An arginine on a target helix lies between a tyrosine and an aspartate of the starting antibody, packing against one and forming a salt bridge with the other. The target is a bacterial Large polyvalent protein associated domain-containing protein, and the binder is an antibody Fv. All structures and binding effects here are computed, not measured.

Target: MMYPYMTLADETEIVHSQIIEKDGMRKVIVNFERPTEDGFDSARCELPDYKWTERQGYSDEEIAMFEELLHNNAHLLYRYAENGGIQIA

Starting antibody: VH: QVQLVQSGAEVKKPGASVKVSCKGSGYDFDYSLIHWVRQAPGQRLEWIGEIFSVGSTTKYNQKFKGRVTLTVDISASTAYMELSSLRSEDTAVYYCARPDDDYSPGVLFAIWGQGTLVTVSS VL: DVVMTQSPLSLPVTPGEPASISCRSSQSLDNPILITLFNWYLQKPGQSPQLLIYGVSNRASGVPDRFSGSGSGTDFTLKISRVEAEDVGVYYCMQFSQFPYTFGQGTKVEIK

Predicted starting complex, target first:
């Protein structure tokens, strides 16, 4: 299940998974997706290792910016992933 | 209240190592992001690196590559910075810092430890 | 590394008067995708640094409205509309748009 996290100025939507427990590690999958004239750009990163498992359409510079964003947001992404995404009070 | 409390001042000789602790309280350390920053006398602040508690995932300033190791002990709510092969220019106050969850994403160094003076002298 | 350059490095002020601190980055911090990852910190005498302004212009919790930040690209400014005695200390700008994160040299604000 993927939960909304953030929409960037270029219309990239960032979504995250629940906590995935695998091999003794708590993982969170983060997807990036942006509409284009001909379809969409997409990327996928696996935390906490910052392993990029999918990339289509995004430049090296854009992926580097996303990785910096993830470094600054990993603690929030994990907290929301444990609690079923951003919650409405 | 959220606090970061660091270990006490250290005096070391060149070539030795130092390990500074940073204990967090008032929040859940399970998903803790801790940065380390130092300040030599009369110099600017200098980022050393960061550690995220899940997977003990680190990112280091390349200036310190091979000499610094960041670790975390979740059960003790404590992060550690170890700096090896000390030189006189490593004399500085070493700080731990974390983001504040009450701000928008991208806020950095909202909460700081009190600092740990490390003096390297012969 | 992105080099952050502050001016002035020393700023003696009279209480009640305005102060302005400039910070310039060696490359643009503008980003078509993300907010500008640029903060101001204040280190009062004998204390740890404290977050003052985040994201160029947003005041941190508990920071008086006499502090304001502005700027884009390579040029950023912190203004204090009316300096008070408690505002003395060293002000640092910082970028975190790319690793390694880097700080300016600091601007020492003191009462003259």
């Amino acid at each position: 299940m993927m939960y909304p996290y953030m929409t960037l100025a270029d219309e990239t939507e960032i979504v995250h998974s629940q906590i995935i427990e695998k091999d003794g590690m708590r993982k969170v999958i983060v997807n990036f997706e942006r509409p284009t004239e001909d379809g969409f750009d997409s990327a996928r990163c696996e935390l906490p290792d910052y392993k990029w498992t999918e990339r289509q359409g995004y430049s090296d510079e854009e992926i580097a910016m996303f990785e910096e964003l993830l470094h600054n947001n990993a603690h929030l992404l994990y907290r929301y992933a444990e609690n079923g995404g951003i919650q409405i009070a | 209240q959220v606090q970061l409390v660091q270990s006490g001042a250290e005096v070391k000789k060149p070539g030795a190592s130092v390990k500074v602790s940073c204990k967090g309280s008032g929040y859940d350390f399970d998903y803790s992001l801790i940065h380390w920053v130092r300040q030599a006398p009369g110099q600017r602040l200098e980022w050393i690196g960061e550690i995220f508690s899940v997977g003990s995932t680190t990112k280091y300033n390349q200036k310190f590559k091979g000499r610094v190791t960041l670790t975390v002990d979740i059960s003790a709510s404590t992060a550690y910075m170890e700096l090896s092969s000390l030189r006189s220019e490593d004399t500085a106050v070493y700080y731990c810092a974390r983001p504040d969850d009450d701000y928008s994403p991208g806020v950095l160094f909202a909460i700081w430890g009190q600092g740990t003076l490390v003096t390297v002298s012969s | 590394d992105v080099v952050m350059t502050q001016s002035p490095l020393s700023l003696p002020v009279t209480p009640g008067e305005p102060a302005s601190i400039s910070c310039r980055s060696s490359q643009s911090l503008d980003n078509p995708i993300l907010i500008t990852l640029f903060n101001w910190y204040l280190q009062k005498p004998g204390q740890s640094p404290q977050l003052l302004i985040y994201g160029v212009s947003n005041r941190a919790s508990g920071v008086p409205d006499r502090f304001s930040g502005s700027g884009s690209g390579t040029d950023f400014t912190l203004k204090i509309s009316r300096v008070e005695a408690e505002d003395v200390g060293v002000y640092y700008c910082m970028q975190f748009s790319q690793f390694p994160y880097t700080f300016g040299q600091g601007t020492k604000v003191e009462i003259k």

Numbering runs sequentially along each chain. The baseline is the best design so far, initially the starting antibody.

## Mutant 1

Problem: Classify binding after heavy-chain V54M with light-chain N31F, L34Y and Q98H as increased, decreased or unchanged.

Solution: Predicted to be about unchanged, so the baseline stays. Heavy-chain M54 keeps valine's contacts, light-chain F31 rests against target M65, and light-chain Y34 adds a hydrogen bond to target N73. The extra contacts bring no evident net benefit.

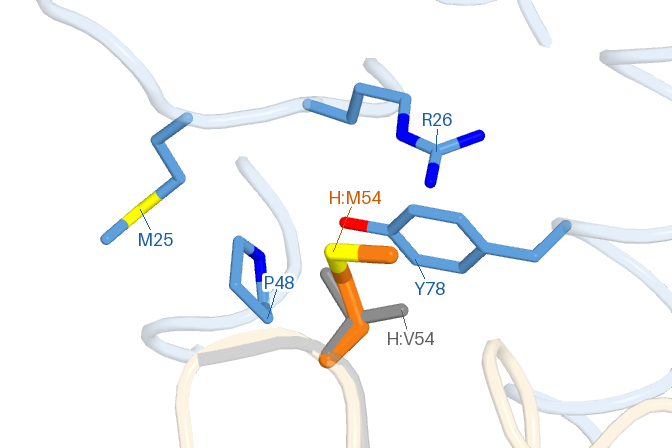
Heavy-chain V54M (old side chain gray, new orange) beside target R26, P48 and Y78 (blue). Only one of the repeated predictions is pictured each time, with dashes for its possible hydrogen bonds; the text goes by what most predictions agree on, which may be fewer bonds.

## Mutant 2

Problem: What happens to binding with heavy-chain Y31R, G55R and K59R plus light-chain P32L?

Solution: It likely falls sharply, and no reliable pose emerges. In the baseline, heavy-chain Y31 hydrogen-bonds to target R26 and E82 and lies against Y78 and R79. Arginine may fit poorly between those target arginines.

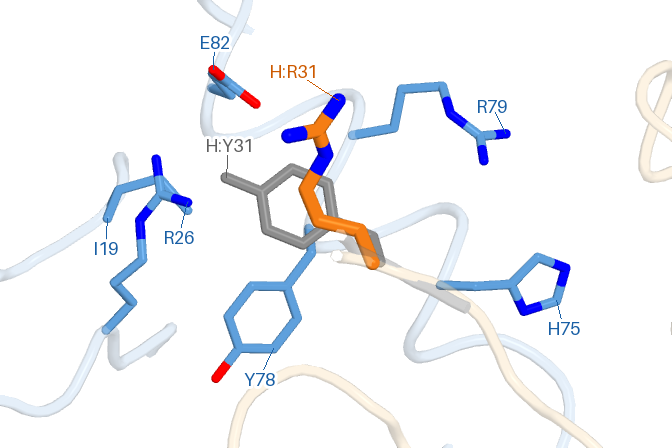
Heavy-chain Y31R overlaid on the baseline pose, near target R26, Y78, R79 and E82.

## Mutant 3

Problem: Might heavy-chain G55F with light-chain P32F make a weaker binder?

Solution: Yes, predicted to be much weaker. Heavy-chain G55 only grazes target M25 and P48, as light-chain P32 does target A9. Rings might crowd these edges, but the mutant cannot be placed with confidence.

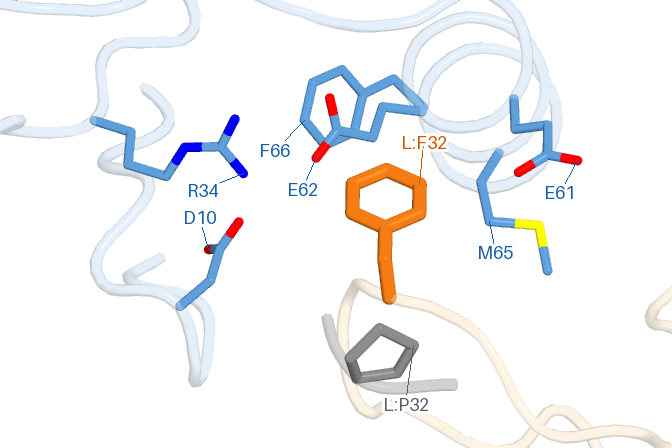
Light-chain P32F with target D10, M65 and F66.

## Mutant 4

Problem: Should heavy-chain T57V with light-chain S97T be considered a gain-of-binding mutant?

Solution: Yes, it gains predicted binding and becomes the baseline. Heavy-chain V57 gives up threonine's hydrogen bond to the target P48 backbone but still contacts target P48 and Y50, whose rings may prefer a nonpolar neighbor. Light-chain T97 makes no lasting contact, though it could contribute indirectly.

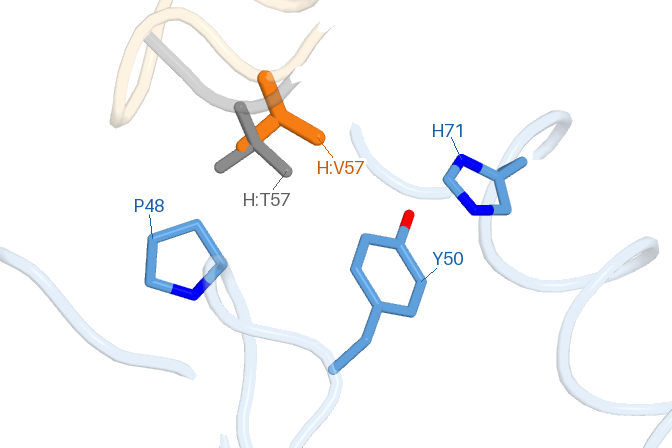
Heavy-chain T57V with target P48, Y50 and H71.

## Mutant 5

Problem: Are heavy-chain D28Y, V54L and G55R with light-chain F96N likely to harm binding?

Solution: Yes, likely very harmful. Heavy-chain R55 gains a salt bridge to target D49, but heavy-chain Y31 loses its hydrogen bond to target E82 and its packing against R79. These losses may outweigh the new bridge.

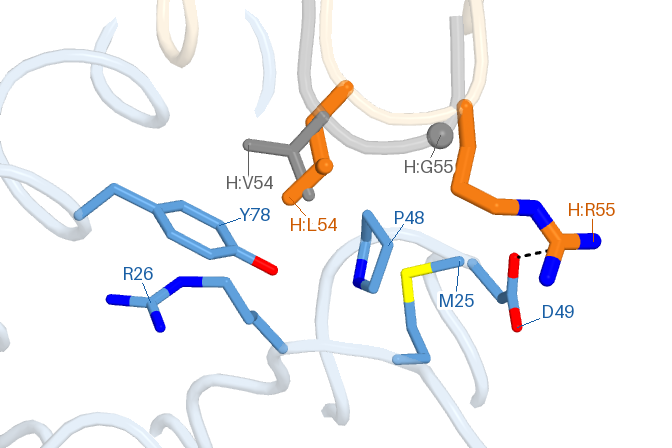
Heavy-chain V54L and G55R with target P48, D49 and Y78.

## Mutant 6

Problem: Classify the binding effect of heavy-chain Y31E, E50S, F52V and S104F.

Solution: Predicted binding decreases. Heavy-chain E31 pairs with target R79 but approaches the like-charged E82. Heavy-chain V52 meets target H71 instead of A74, H75 and Y78, which phenylalanine covers. Repulsion and lost aromatic packing are both plausible causes.

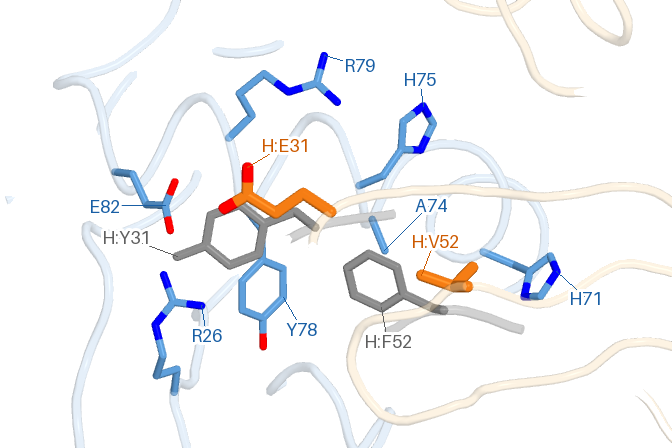
Heavy-chain Y31E and F52V with target H75, Y78, R79 and E82.

## Mutant 7

Problem: What happens to binding with light-chain N31R and F96Y?

Solution: It likely drops steeply. Light-chain R31 stays against target M65 and adds a salt bridge to E68, while light-chain Y96, like phenylalanine, just brushes target N72. These contacts do not explain the loss.

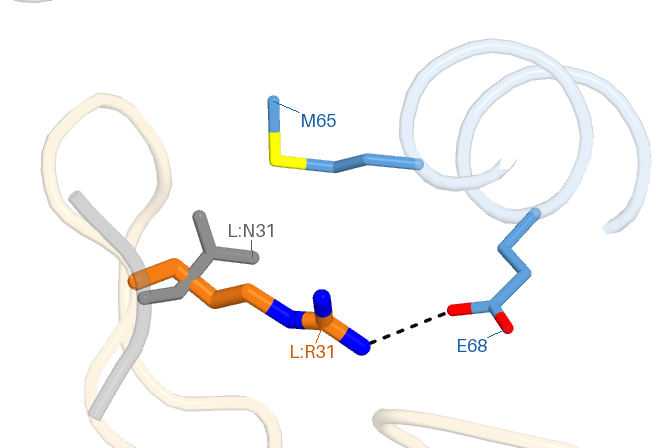
Light-chain N31R with target M65 and E68.

## Mutant 8

Problem: Might heavy-chain F109I with light-chain T36I weaken binding?

Solution: Not weaker; predicted stronger, in fact, and both mutations join the baseline. Neither position steadily touches the target before or after. Heavy-chain D101 gains contact with target L76 and light-chain I33 loses target D10, suggesting an indirect adjustment of the loops.

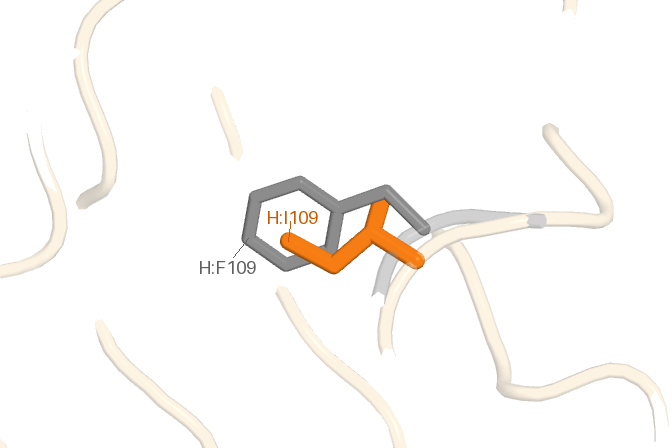
Heavy-chain F109I, with no target residue near enough to draw.

## Mutant 9

Problem: Should heavy-chain Y31I, F52G, P99A and P105L count as a gain of binding?

Solution: No, the predicted loss is large, with no dependable pose. All four original heavy-chain rings contact the target: Y31 and F52 at target Y78, P99 at target H75, and P105 at target M6. Replacing them together probably dismantles that fit.

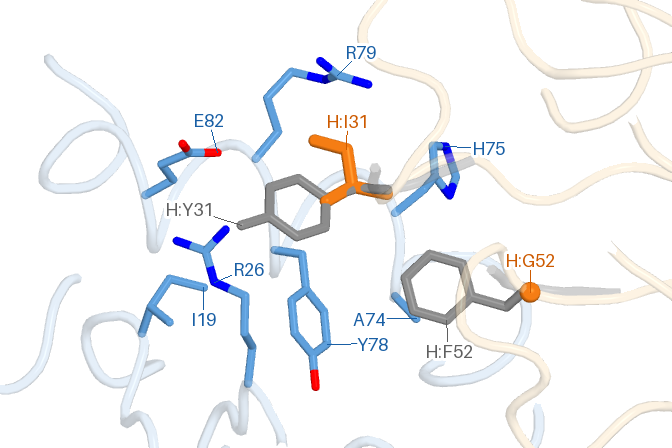
Heavy-chain Y31I and F52G overlaid on the baseline pose, near target H75, Y78 and R79.

## Mutant 10

Problem: Are heavy-chain L33F and D101G with light-chain P32L and I33V likely to harm binding?

Solution: Yes, likely severely, and the pose shifts. Heavy-chain G101 offers target R79 only a backbone hydrogen bond in place of aspartate's salt bridge, a plausible cost. Light-chain L32 takes over from its neighbor at 33 in bonding to the target A9 backbone.

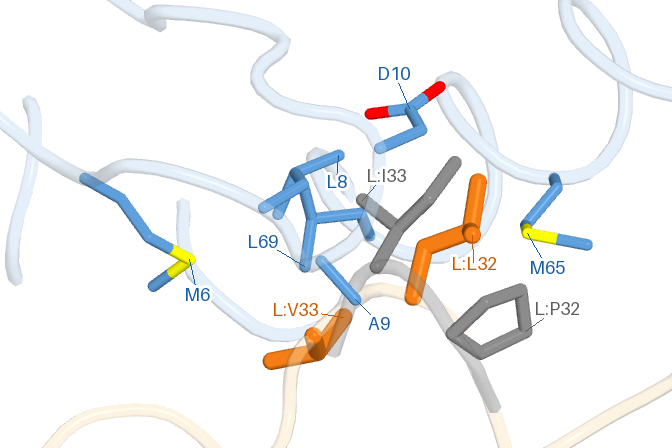
Light-chain I33V and P32L near target M6, A9 and M65, with the baseline overlaid on the new pose.

## Mutant 11

Problem: Classify the binding effect of heavy-chain G55Y with light-chain F99R.

Solution: Decreased, by prediction. Heavy-chain Y55 bonds to the target R26 backbone, and light-chain R99 gains a salt bridge to target E68. However, heavy-chain V54 and V57 both lose target P48, perhaps displaced by the tyrosine now touching it.

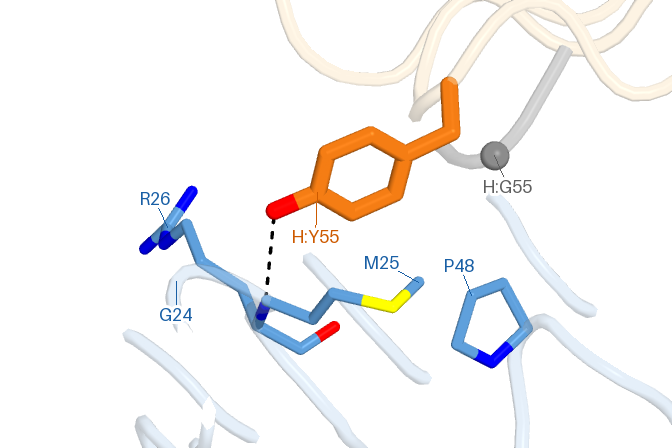
Heavy-chain G55Y with target M25, R26 and P48.

## Mutant 12

Problem: What happens to binding with heavy-chain Y31K and light-chain F99K?

Solution: It likely goes down. The lysines pair with target E82 and E68, respectively, but tyrosine's hydrogen bond to target R26 and phenylalanine's packing against target H71 disappear. Light-chain I33 also loses its backbone bond to target A9. Salt bridges apparently cannot compensate.

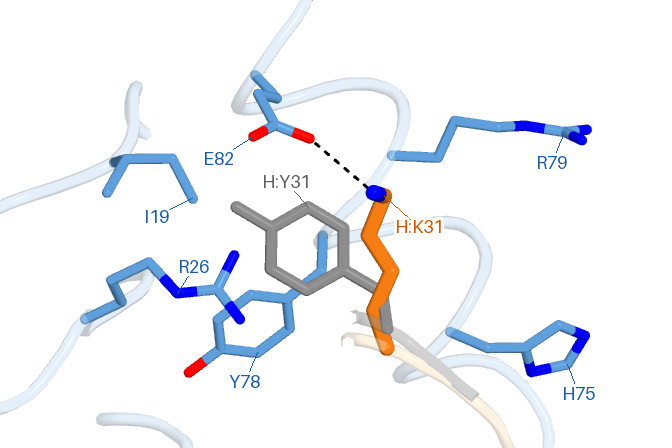
Heavy-chain Y31K with target R26, R79 and E82.

## Mutant 13

Problem: Might heavy-chain V57L and K59H with light-chain L34V and L37Y make a weaker binder?

Solution: Yes, it is modelled as weaker. Heavy-chain L57 keeps target Y50 but loses P48. Light-chain Y37 settles against target N72, possibly displacing the hydrogen bond from light-chain Y101, which vanishes along with light-chain I33's backbone bond to target A9.

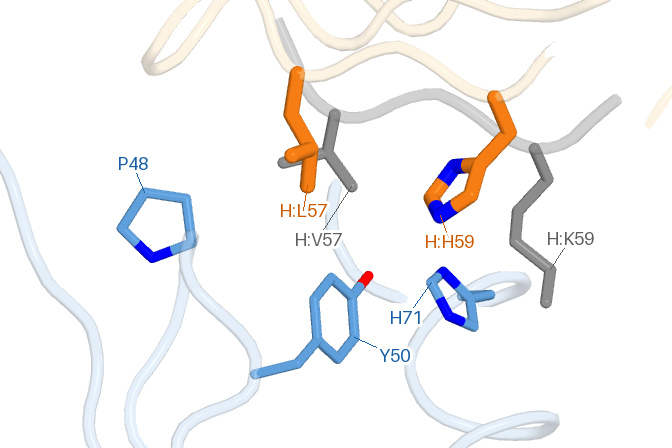
Heavy-chain V57L and K59H with target P48, Y50 and H71.

## Mutant 14

Problem: Should heavy-chain Y31R with P105R be considered a gain-of-binding mutant?

Solution: No, it loses predicted binding. Heavy-chain R105 touches target M6 as proline does. Heavy-chain R31 trades tyrosine's hydrogen bonds for a salt bridge to target E82, while sitting near target R79, which probably repels it.

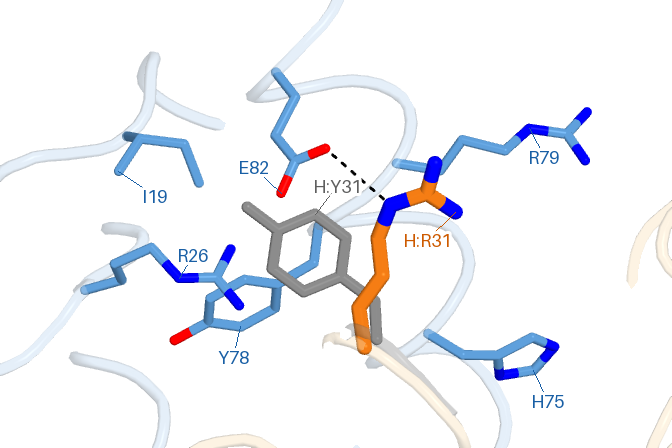
Heavy-chain Y31R with target R26, R79 and E82.

## Mutant 15

Problem: Is heavy-chain L33R with light-chain P32S, I36L and T97P likely to harm binding?

Solution: Yes, likely by a wide margin. Heavy-chain R33 retains leucine's contact with target H75 and bonds to the target H71 backbone, but placing a charge there may be costly. Light-chain I33 again loses its backbone bond to target A9.

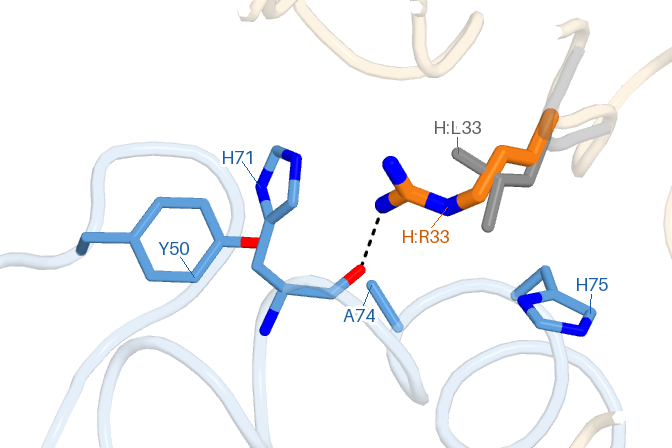
Heavy-chain L33R with target H71, A74 and H75.

## Mutant 16

Problem: Classify the binding effect of heavy-chain S104G and G106Y with light-chain L34G and F38L.

Solution: Predicted binding increases, and all four enter the baseline. Light-chain G34 surrenders leucine's packing against target L8 and L69, heavy-chain G104 merely skims target L76, and the others make no persistent contact. Direct contacts do not explain the gain; flexible glycines may help the loops settle.

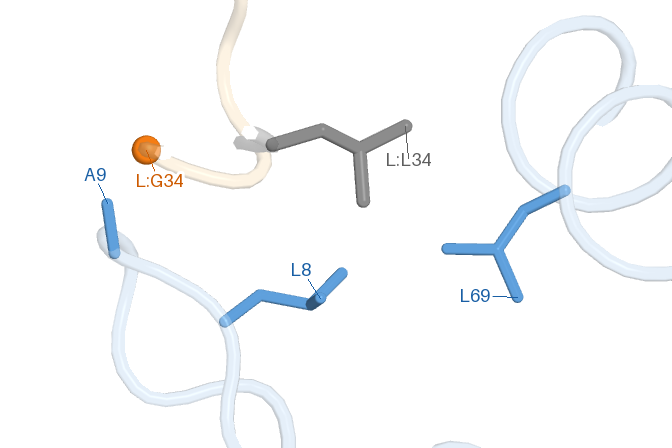
Light-chain L34G with target L8, A9 and L69.

## Mutant 17

Problem: What happens to binding with heavy-chain L33T and light-chain P32V?

Solution: It likely stays put, and the baseline stands. Heavy-chain T33 largely withdraws from target N72 and H75. Light-chain V32 keeps proline's backbone bond to target A9 and adds contact with D10, so the effects may cancel.

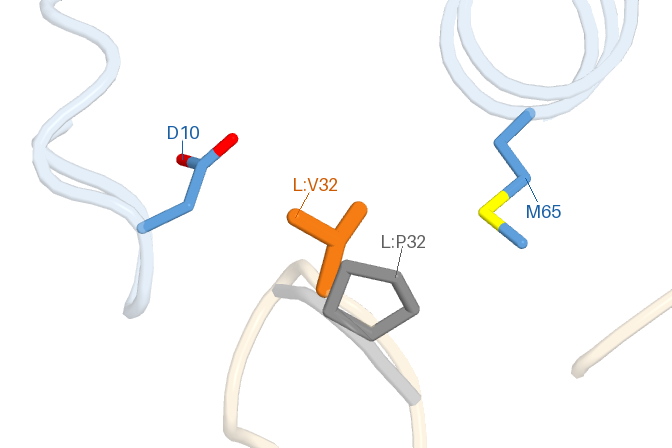
Light-chain P32V with target D10 and M65.

## Mutant 18

Problem: Might heavy-chain G55I with light-chain F96Y, F99L and Y101F weaken binding?

Solution: Yes, it is expected to be far weaker. Light-chain F101 lacks the hydroxyl that bonds to target N72, and light-chain L99 loses target H71. Heavy-chain I55 meets target P48 while heavy-chain V54 and V57 leave it. Any of these could contribute.

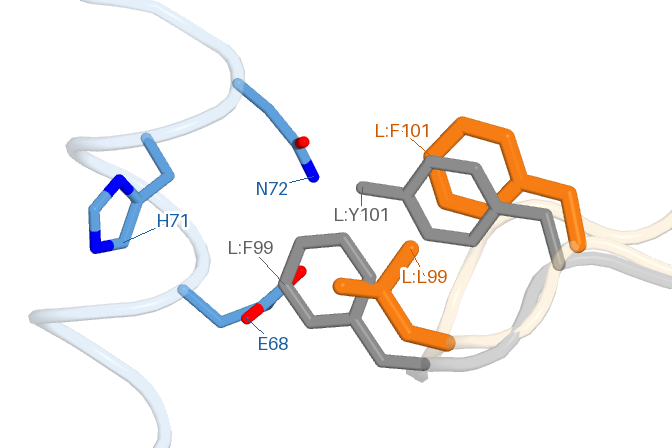
Light-chain F99L and Y101F with target E68, H71 and N72.

## The resulting design

Mutant 16 is the best overall, with far better predicted binding than the start and a confidently modelled interface. It carries heavy-chain T57V, S104G, G106Y and F109I, and light-chain L34G, T36I, F38L and S97T.

Final antibody: VH: QVQLVQSGAEVKKPGASVKVSCKGSGYDFDYSLIHWVRQAPGQRLEWIGEIFSVGSVTKYNQKFKGRVTLTVDISASTAYMELSSLRSEDTAVYYCARPDDDYGPYVLIAIWGQGTLVTVSS VL: DVVMTQSPLSLPVTPGEPASISCRSSQSLDNPIGIILLNWYLQKPGQSPQLLIYGVSNRASGVPDRFSGSGSGTDFTLKISRVEAEDVGVYYCMQFTQFPYTFGQGTKVEIK

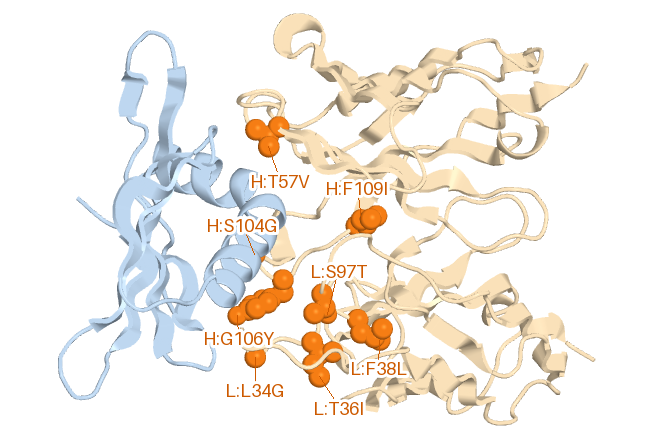
The final complex, with the target pale blue, the antibody pale orange and mutated side chains as orange spheres.

## What this target wants

On the heavy chain, the predictions favor tyrosine at 31, whose ring and uncharged hydroxyl suit the mixed charges of target R26, R79 and E82. They also favor phenylalanine at 52 against target A74, H75 and Y78, aspartate at 101 opposite target R79, and compact nonpolar side chains at 54 and 57 around target P48. Heavy-chain prolines 99 and 105 add packing against target H75, M6 and L76.

On the light chain, they favor backbone bonds from 32 and 33 to target A9, isoleucine at 33 against target L8 and M65, phenylalanine at 99 against target H71, and tyrosine's hydroxyl at 101 for target N72. Positions with little direct contact are worth varying, since every predicted gain includes some.

Because mutations come in groups, individual blame remains an inference. Still, the predictions consistently disfavor mutants that enlarge heavy-chain G55, replace light-chain F96, or exchange interface aromatics for charged side chains, even when a new salt bridge forms.